Nanobody design against a DUF5318 domain-containing protein

The target was a DUF5318 domain-containing protein from Acidithrix.

Target sequence: MERQSKIDISGVNERTVDFVLARRALLRAFGRGEVLKTEICDAQPELMRAALNLGKPKSSICPICRDTKLVSVYFAFGPKLPAHGRCLNSESEIDSILSRHIDAKVYEVEVCLNCKWNHLDRLLAPFVFGEESA

Starting nanobody, numbered sequentially along the chain: QVQLQESGGGLVQPGGSLRLSCAASGRTYSDDIMSWFRQAPGKEREFVAVAGNFFITTFYADSVQGRFTVSRDDAKNTVYLQMNSLKPEDTAVYYCAILQLTSSLRLRFYWGQGTQVTVSA

The two are predicted to dock like this:
Amino acid sequence: MERQSKIDISGVNERTVDFVLARRALLRAFGRGEVLKTEICDAQPELMRAALNLGKPKSSICPICRDTKLVSVYFAFGPKLPAHGRCLNSESEIDSILSRHIDAKVYEVEVCLNCKWNHLDRLLAPFVFGEESA
Amino acid sequence: QVQLQESGGGLVQPGGSLRLSCAASGRTYSDDIMSWFRQAPGKEREFVAVAGNFFITTFYADSVQGRFTVSRDDAKNTVYLQMNSLKPEDTAVYYCAILQLTSSLRLRFYWGQGTQVTVSA
């Protein structure tokens, strides 16, 4: 079973890396039958629980089942934060973490509660990754 | 799939030392987030330490800073926790954890079964 490159970055600015091109490429590969549904609809129980309990509704619909609106979950990593990721429940909490912690990273992950599709959408950081503090 | 096996726990006197190991089987990457947690009886699981990688620096819970050292050996797929100057308050089940971002940009969580550390006079 083939895997895509680990990092496929479509957009970068001071605080955000956007993975839209990687997401699009993965979905095209799925549409061509090059990737199985079981390989991409594989959210683990921990992620499903976070999505169910703390997920923020998105306007977009799951690209796989085409039936359910996606949710976003946010995991923060950094100094004095839980290493398994702190699942965040508000935008102000995200802003607080990023403004207070130069080494902090926040992963924005979309999840389908119906079919378990999941994908990293954005990496949010005080600085673009790969700077001196990395 | 990654499976984690902790070892090195045991009974130790206050002021003593232990070294915990967590061996990972399966595919791991240098940018995996490898960390240690602990859970004392009747308490919530709490963060202990994270081993740094390309994206984050090594850091520790305030309660263990200066006493514990985390390291990783990518050749052996193993993360270590050196615990020095142990106190009764360090008594807990210690868990290692890996958070992995796969090549298809999926987050995967893996936990070990835990190893008991008991610090008593």

All structures and binding outcomes here came from prediction, and none was measured.

Trial 1. The starting design received L101→E and T102→D in CDR3. L101 had rested against target L120 and made a backbone hydrogen bond to target K6, which T102 only grazed. Predicted binding was reduced, and the variant could not be placed reliably on the target. A charge beside L120 may have been costly, although the two mutations were not separated.

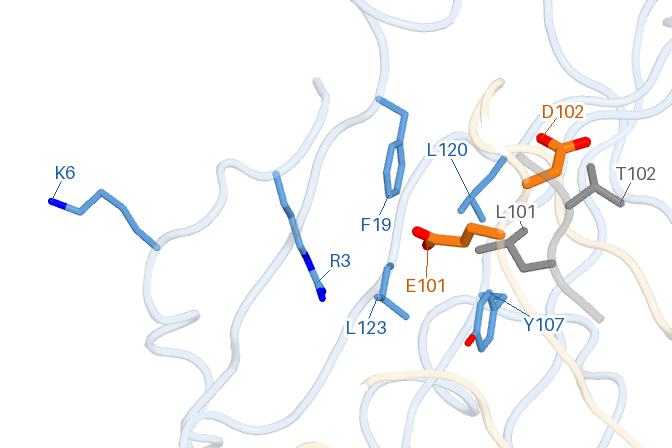
L101→E and T102→D near target K6 and L120, with old side chains in gray, new ones in orange and target residues in blue. These views use one predicted model apiece and draw its polar contacts as dashes; some don't hold up in repeat predictions, and the text doesn't count them.

Trial 2. L101→F and L107→Y put rings in place of two leucines, the first touching target L120 and the second target F75 and Y107. This variant was expected to be a weaker binder than the start. Its position was uncertain, but one or both sites may lack room for an aromatic side chain.

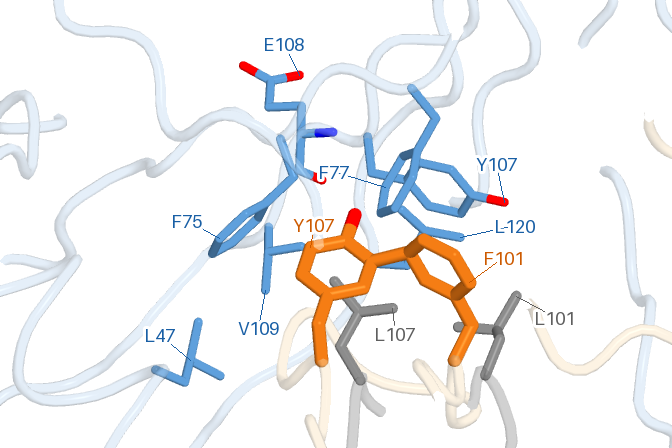
L107→Y and L101→F, overlaid on the earlier pose, with target F75, Y107 and L120.

Trial 3. L107→Y was combined with F59→Y and R106→S. F59 had lain against target G78 and P79, while R106 formed a salt bridge with target D42 and hydrogen bonds to the target backbone at I40 and N118. Computed binding went down, leaving the start as the running best. No dependable complex emerged. Serine could not replace the salt bridge, but either tyrosine might also have contributed.

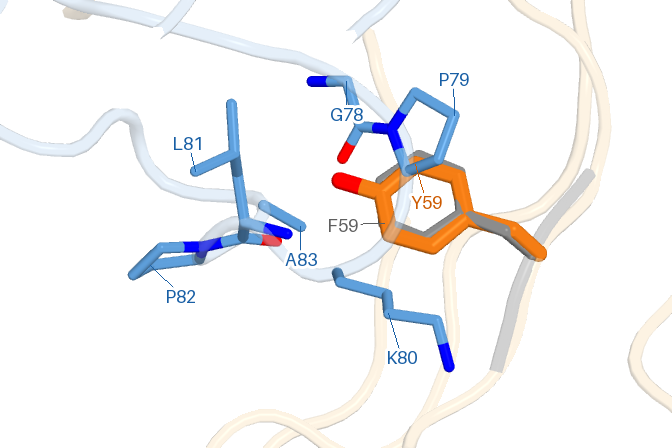
F59→Y, overlaid on the earlier pose, beside target G78 and P79.

Trial 4. L99→R changed a residue lying on target F77, and S104→T one that brushed target L26 and H119. Predicted binding was greatly improved, and both mutations were carried forward. R99 kept the F77 contact, and T104 settled against L26. Binder R106 gained a hydrogen bond to the backbone of target E39, and binder F47 moved from target A83 to H84. Binder V50 lost target A83, and binder D62 lost its salt bridge with target K80. Arginine's long stem can cover a ring while its tip reaches polar groups, and threonine adds a methyl for packing, so either could explain the gain.

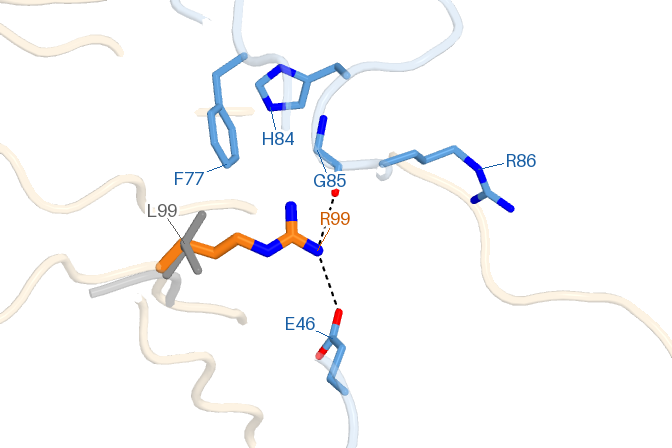
L99→R among target E46, F77, H84 and G85.

Trial 5. I33→T and F109→G were made on the new running best. I33 had touched target F77, while F109 contacted target E46 and F75 and made a backbone hydrogen bond to target Q44. The pair was computed to be highly unfavorable, with no clear binding orientation. Both mutations removed nonpolar surface facing target phenylalanines, and glycine may also have loosened CDR3.

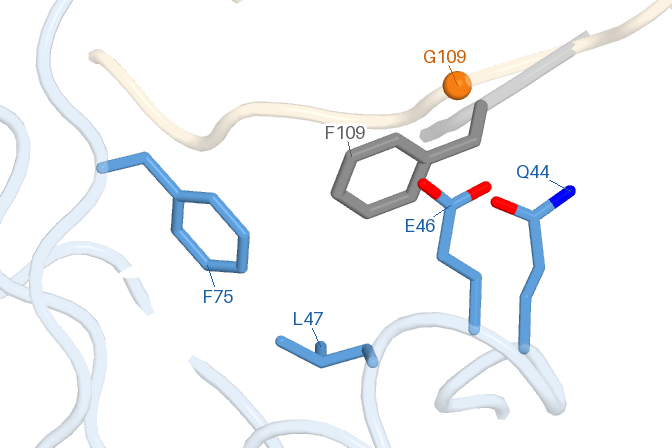
F109→G, overlaid on the earlier pose, with target Q44, E46 and F75.

Trial 6. CDR2 received F54→R, F55→I and T57→S. F54 had no consistent partner, F55 met target K105 through packing and a backbone hydrogen bond, and T57 lay against target D103 and hydrogen-bonded to it. Computed binding went up, and this variant became the running best. R54 also lacked a steady contact, I55 stayed against K105 without the hydrogen bond, and S57 only skimmed D103. These contacts did not explain the improvement.

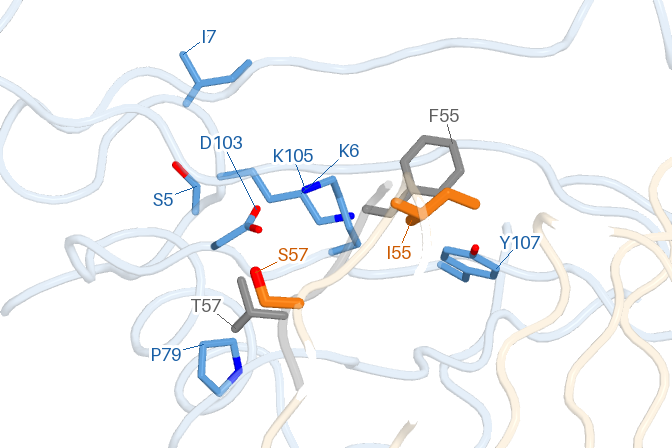
F55→I and T57→S beside target D103 and K105.

Trial 7. CDR3 received L105→G, R106→Q and R108→F. L105 had nestled among target F19, H119 and L120, with a hydrogen bond joining its backbone to that of L120, and both arginines had formed salt bridges with target D42. The set was predicted to weaken binding severely and gave no trustworthy pose. Losing a hydrophobic anchor along with both charges was the likely cause.

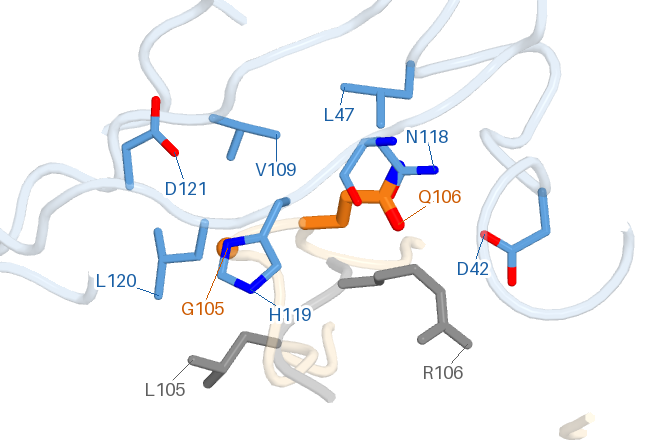
R106→Q and L105→G, overlaid on the earlier pose, with target D42, H119 and L120.

Trial 8. I55→F, R99→L and T104→S restored starting residues. In the running best, I55 touched target K105, T104 touched target L26, and R99 lay along target F77 and G85, hydrogen-bonding to the G85 backbone. Predicted binding was much reduced. L99 kept only F77, F55 hardly reached K105, and S104 still met L26. The nanobody shifted, moving its F47 from target H84 to A83 and breaking the hydrogen bond between its W111 and target E46. The R99 bond to G85 may have helped to set the orientation.

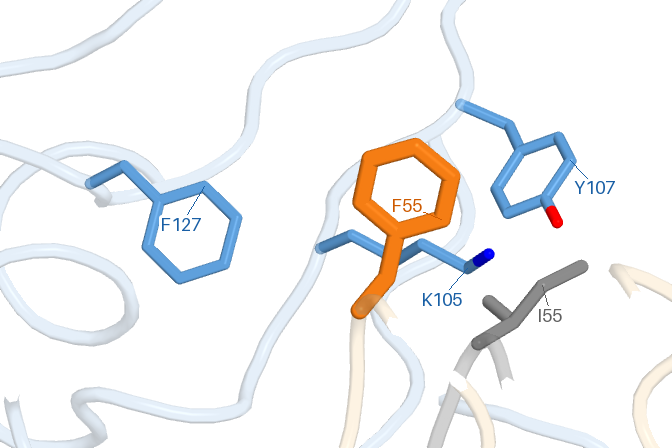
I55→F with target K105, Y107 and F127.

Trial 9. I55→F and R99→L were repeated, now with S57→T at the light contact with target D103. Computed binding again went down sharply. F55 leaned on target K105 and T57 regained its hydrogen bond to D103, but L99 touched target F77 and H84 without reaching G85. The pose moved, and binder F109 lost target F75. Keeping T104 was therefore not enough. Together with trial 4, this pointed to R99 as important, although no variant isolated it.

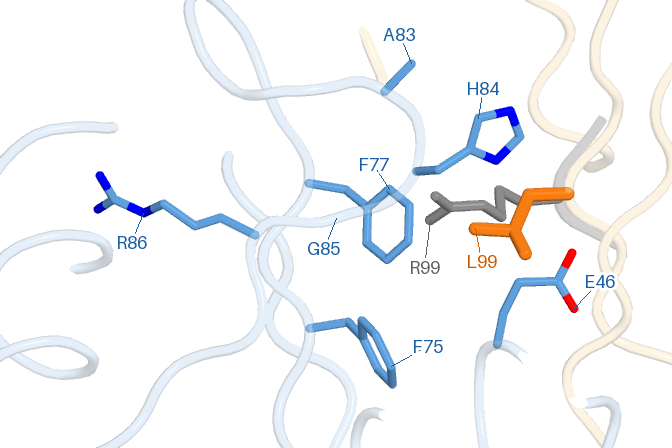
R99→L among target F77, H84 and G85.

Trial 10. L105→T altered the leucine held by target F19, H119 and L120, and R108→L replaced an arginine that paired with target D42 and touched target Q44. The result was expected to be a far weaker binder, and its placement was unresolved. Short, polar threonine probably filled the leucine's site poorly, and the lost salt bridge may have added to the cost.

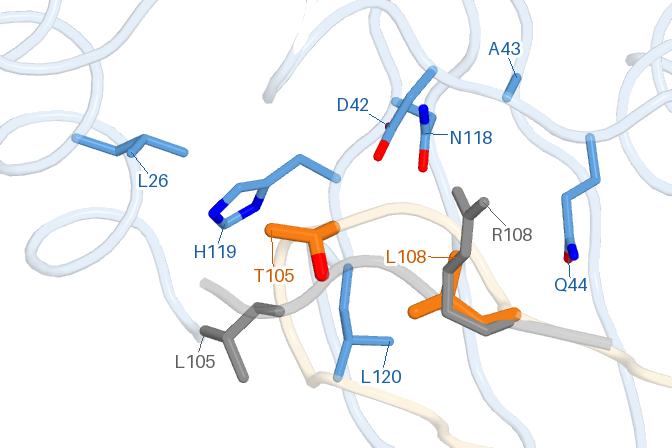
L105→T and R108→L, overlaid on the earlier pose, with target D42, Q44 and L120.

Trial 11. L101→I was paired with R108→F. L101 had contacted target Y107 and L120, while R108 bonded to both the side chain and backbone of target D42. Predicted binding was essentially unchanged, and neither mutation was kept. I101 held the same partners, and F108 lay against target D42 and Q44. The R108 salt bridge thus appeared dispensable here, perhaps because the ring supplied packing while binder R106 still balanced D42.

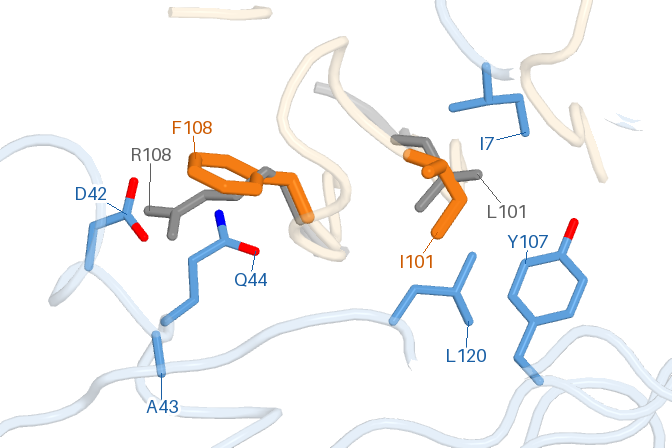
L101→I and R108→F with target D42, Q44, Y107 and L120.

Trial 12. L105→Q and R106→T changed neighboring residues, the first seated on target F19, H119 and L120, the second engaging target E39, I40, D42 and N118. These mutations were computed to be strongly unfavorable, and no reliable pose was found. Binder R108 remained, so it apparently could not make up for a polar residue at 105 combined with a short, neutral one at 106.

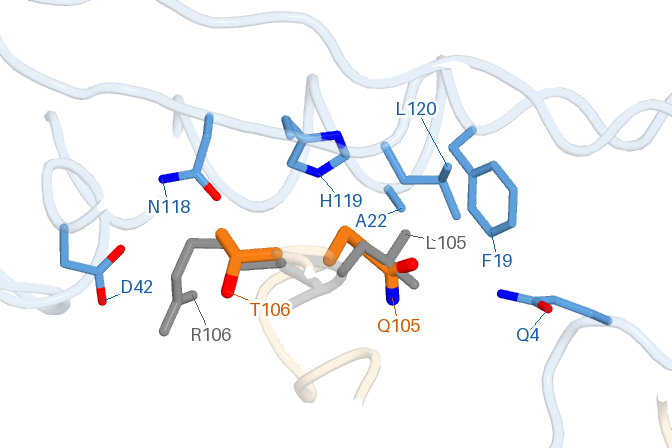
L105→Q and R106→T near target F19, D42, N118 and L120.

Trial 13. I55→F, S57→R and R108→E altered residues facing target K105, D103 and D42, respectively. Computed binding went down steeply, and the new contacts could not be assigned. Although R57 might in principle have paired with D103, E108 put a negative charge where it would probably repel D42. That would fit the tolerance of neutral phenylalanine in trial 11.

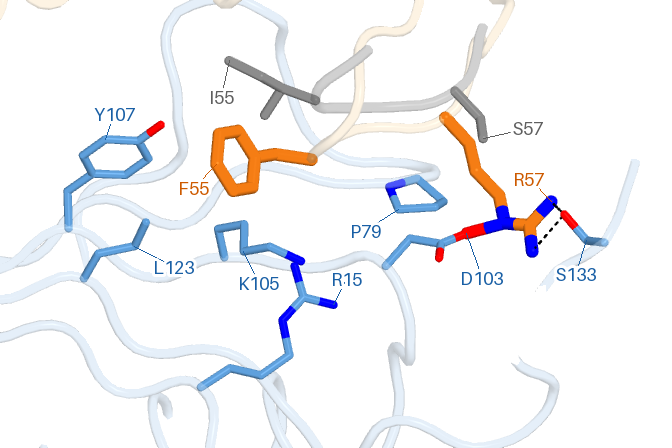
I55→F and S57→R with target P79, D103 and K105.

Trial 14. I55→L and S57→G, facing target K105 and D103, accompanied L107→T, whose leucine had sat against target F75, Y107 and V109. The variant was expected to be a much weaker binder and had no well-defined position. Threonine may have been too small and polar for that patch, much as tyrosine may have been too large, though the CDR2 changes could also have mattered.

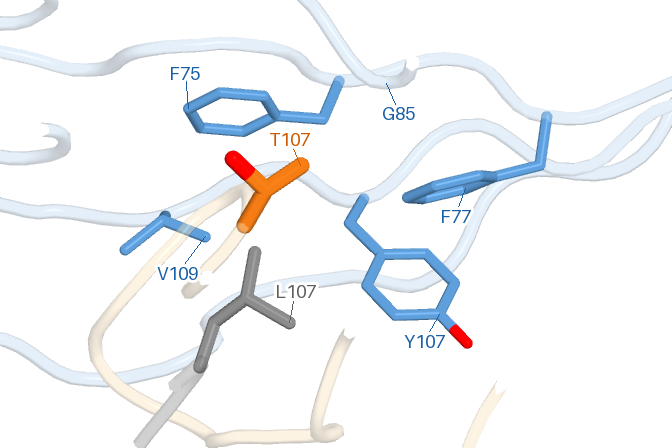
L107→T, overlaid on the earlier pose, with target F75, Y107 and V109.

Trial 15. I56→L, S57→F and T104→N changed residues that touched target F77, grazed target D103 and touched target L26, respectively. The combination was predicted to weaken binding. Each new side chain packed against the same partner, and binder R45 gained a backbone hydrogen bond to target R86. The contacts offered no clear reason for the decline.

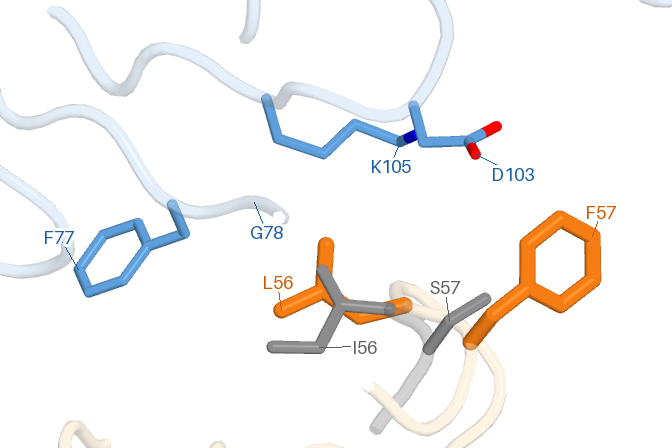
I56→L and S57→F beside target F77 and D103.

Trial 16. R99→L, L105→A and R106→Y replaced residues whose target partners included G85, L120 and D42, respectively. Predicted binding was greatly reduced, without a credible model of the complex. The new side chains could not supply the same hydrogen bonding, hydrophobic bulk or charge, so several losses probably combined.

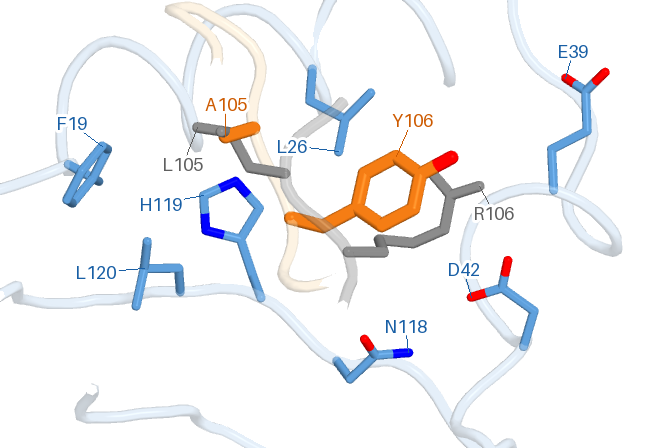
R106→Y and L105→A with target F19, E39, D42 and L120.

Trial 17. M34→R, at a CDR1 position with no regular target contact, joined I55→F and R108→E, at the contacts with target K105 and D42. The set was computed to be very unfavorable and left the pose uncertain. Repulsion from D42 was again plausible, but I55→F accompanied E108 both times. Position 34 also usually points into a nanobody's core, where arginine could disturb the fold.

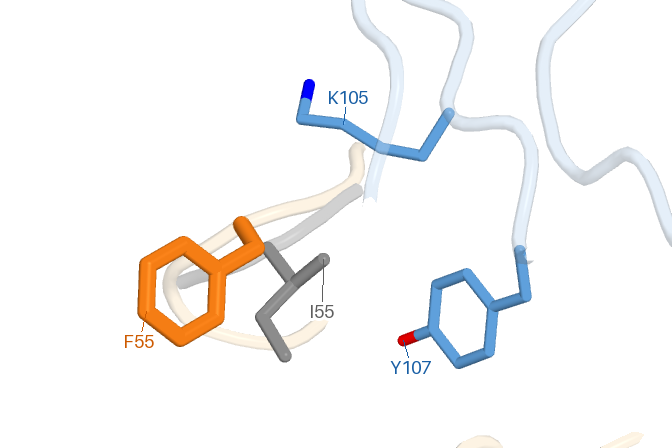
I55→F, overlaid on the earlier pose, beside target K105 and Y107.

Trial 18. F59→N, R106→H and Y110→Q were introduced together. F59 had covered target G78 and P79, R106 paired with target D42, and Y110 lightly touched target Q44. Computed binding went down substantially, and no orientation could be trusted. Histidine is shorter than arginine and mostly neutral, so it probably served D42 poorly, while asparagine offered no ring to lay against P79.

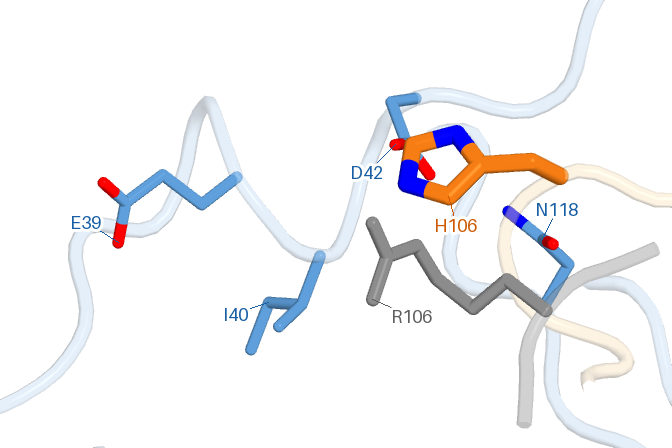
R106→H, overlaid on the earlier pose, with target E39, I40, D42 and N118.

The best design overall came from trial 6 and carried F54→R, F55→I, T57→S, L99→R and S104→T. It was expected to be a far stronger binder than the start, with moderate confidence in its modelled interface.

Final sequence: QVQLQESGGGLVQPGGSLRLSCAASGRTYSDDIMSWFRQAPGKEREFVAVAGNRIISTFYADSVQGRFTVSRDDAKNTVYLQMNSLKPEDTAVYYCAIRQLTSTLRLRFYWGQGTQVTVSA

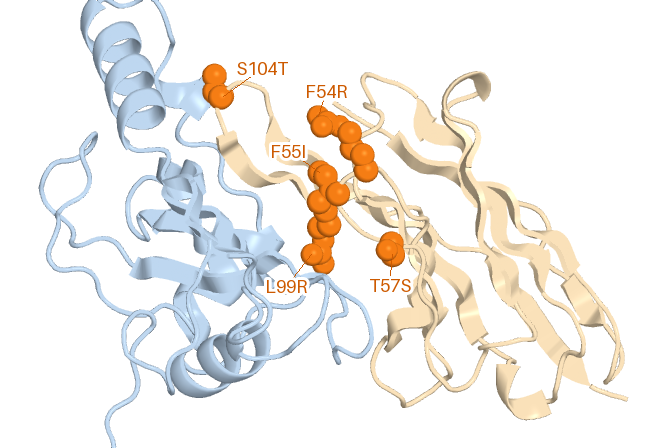
The whole final complex, with the target in pale blue, the binder in pale orange and side chains that differ from the start as orange spheres.

The predictions favored an interface carried mainly by CDR3. On its hydrophobic side, binder L105 met target F19, H119 and L120, binder L107 met target F75, Y107 and V109, and binder F109 met target E46, L47 and F75. Binder position 101 accepted leucine or isoleucine. On its polar side, the preference was for arginine at binder 106, paired with target D42, and arginine at binder 99, spanning target F77 and the G85 backbone. Threonine at binder 104, against target L26, accompanied R99 in the largest predicted gain. Around this core, binder I33 and I56 covered target F77, binder I55 touched target K105, and binder F59 lay over target G78 and P79.

The predictions disfavored variants with small or polar residues at binder 105, replacements for R106, a return to leucine at 99, tyrosine or threonine at 107, glutamate or phenylalanine at 101, or glycine at 109. Because every trial changed several residues, these preferences remained inferences. Binder position 108 appeared to allow either arginine or phenylalanine, but the predictions argued against an acidic side chain there, next to target D42.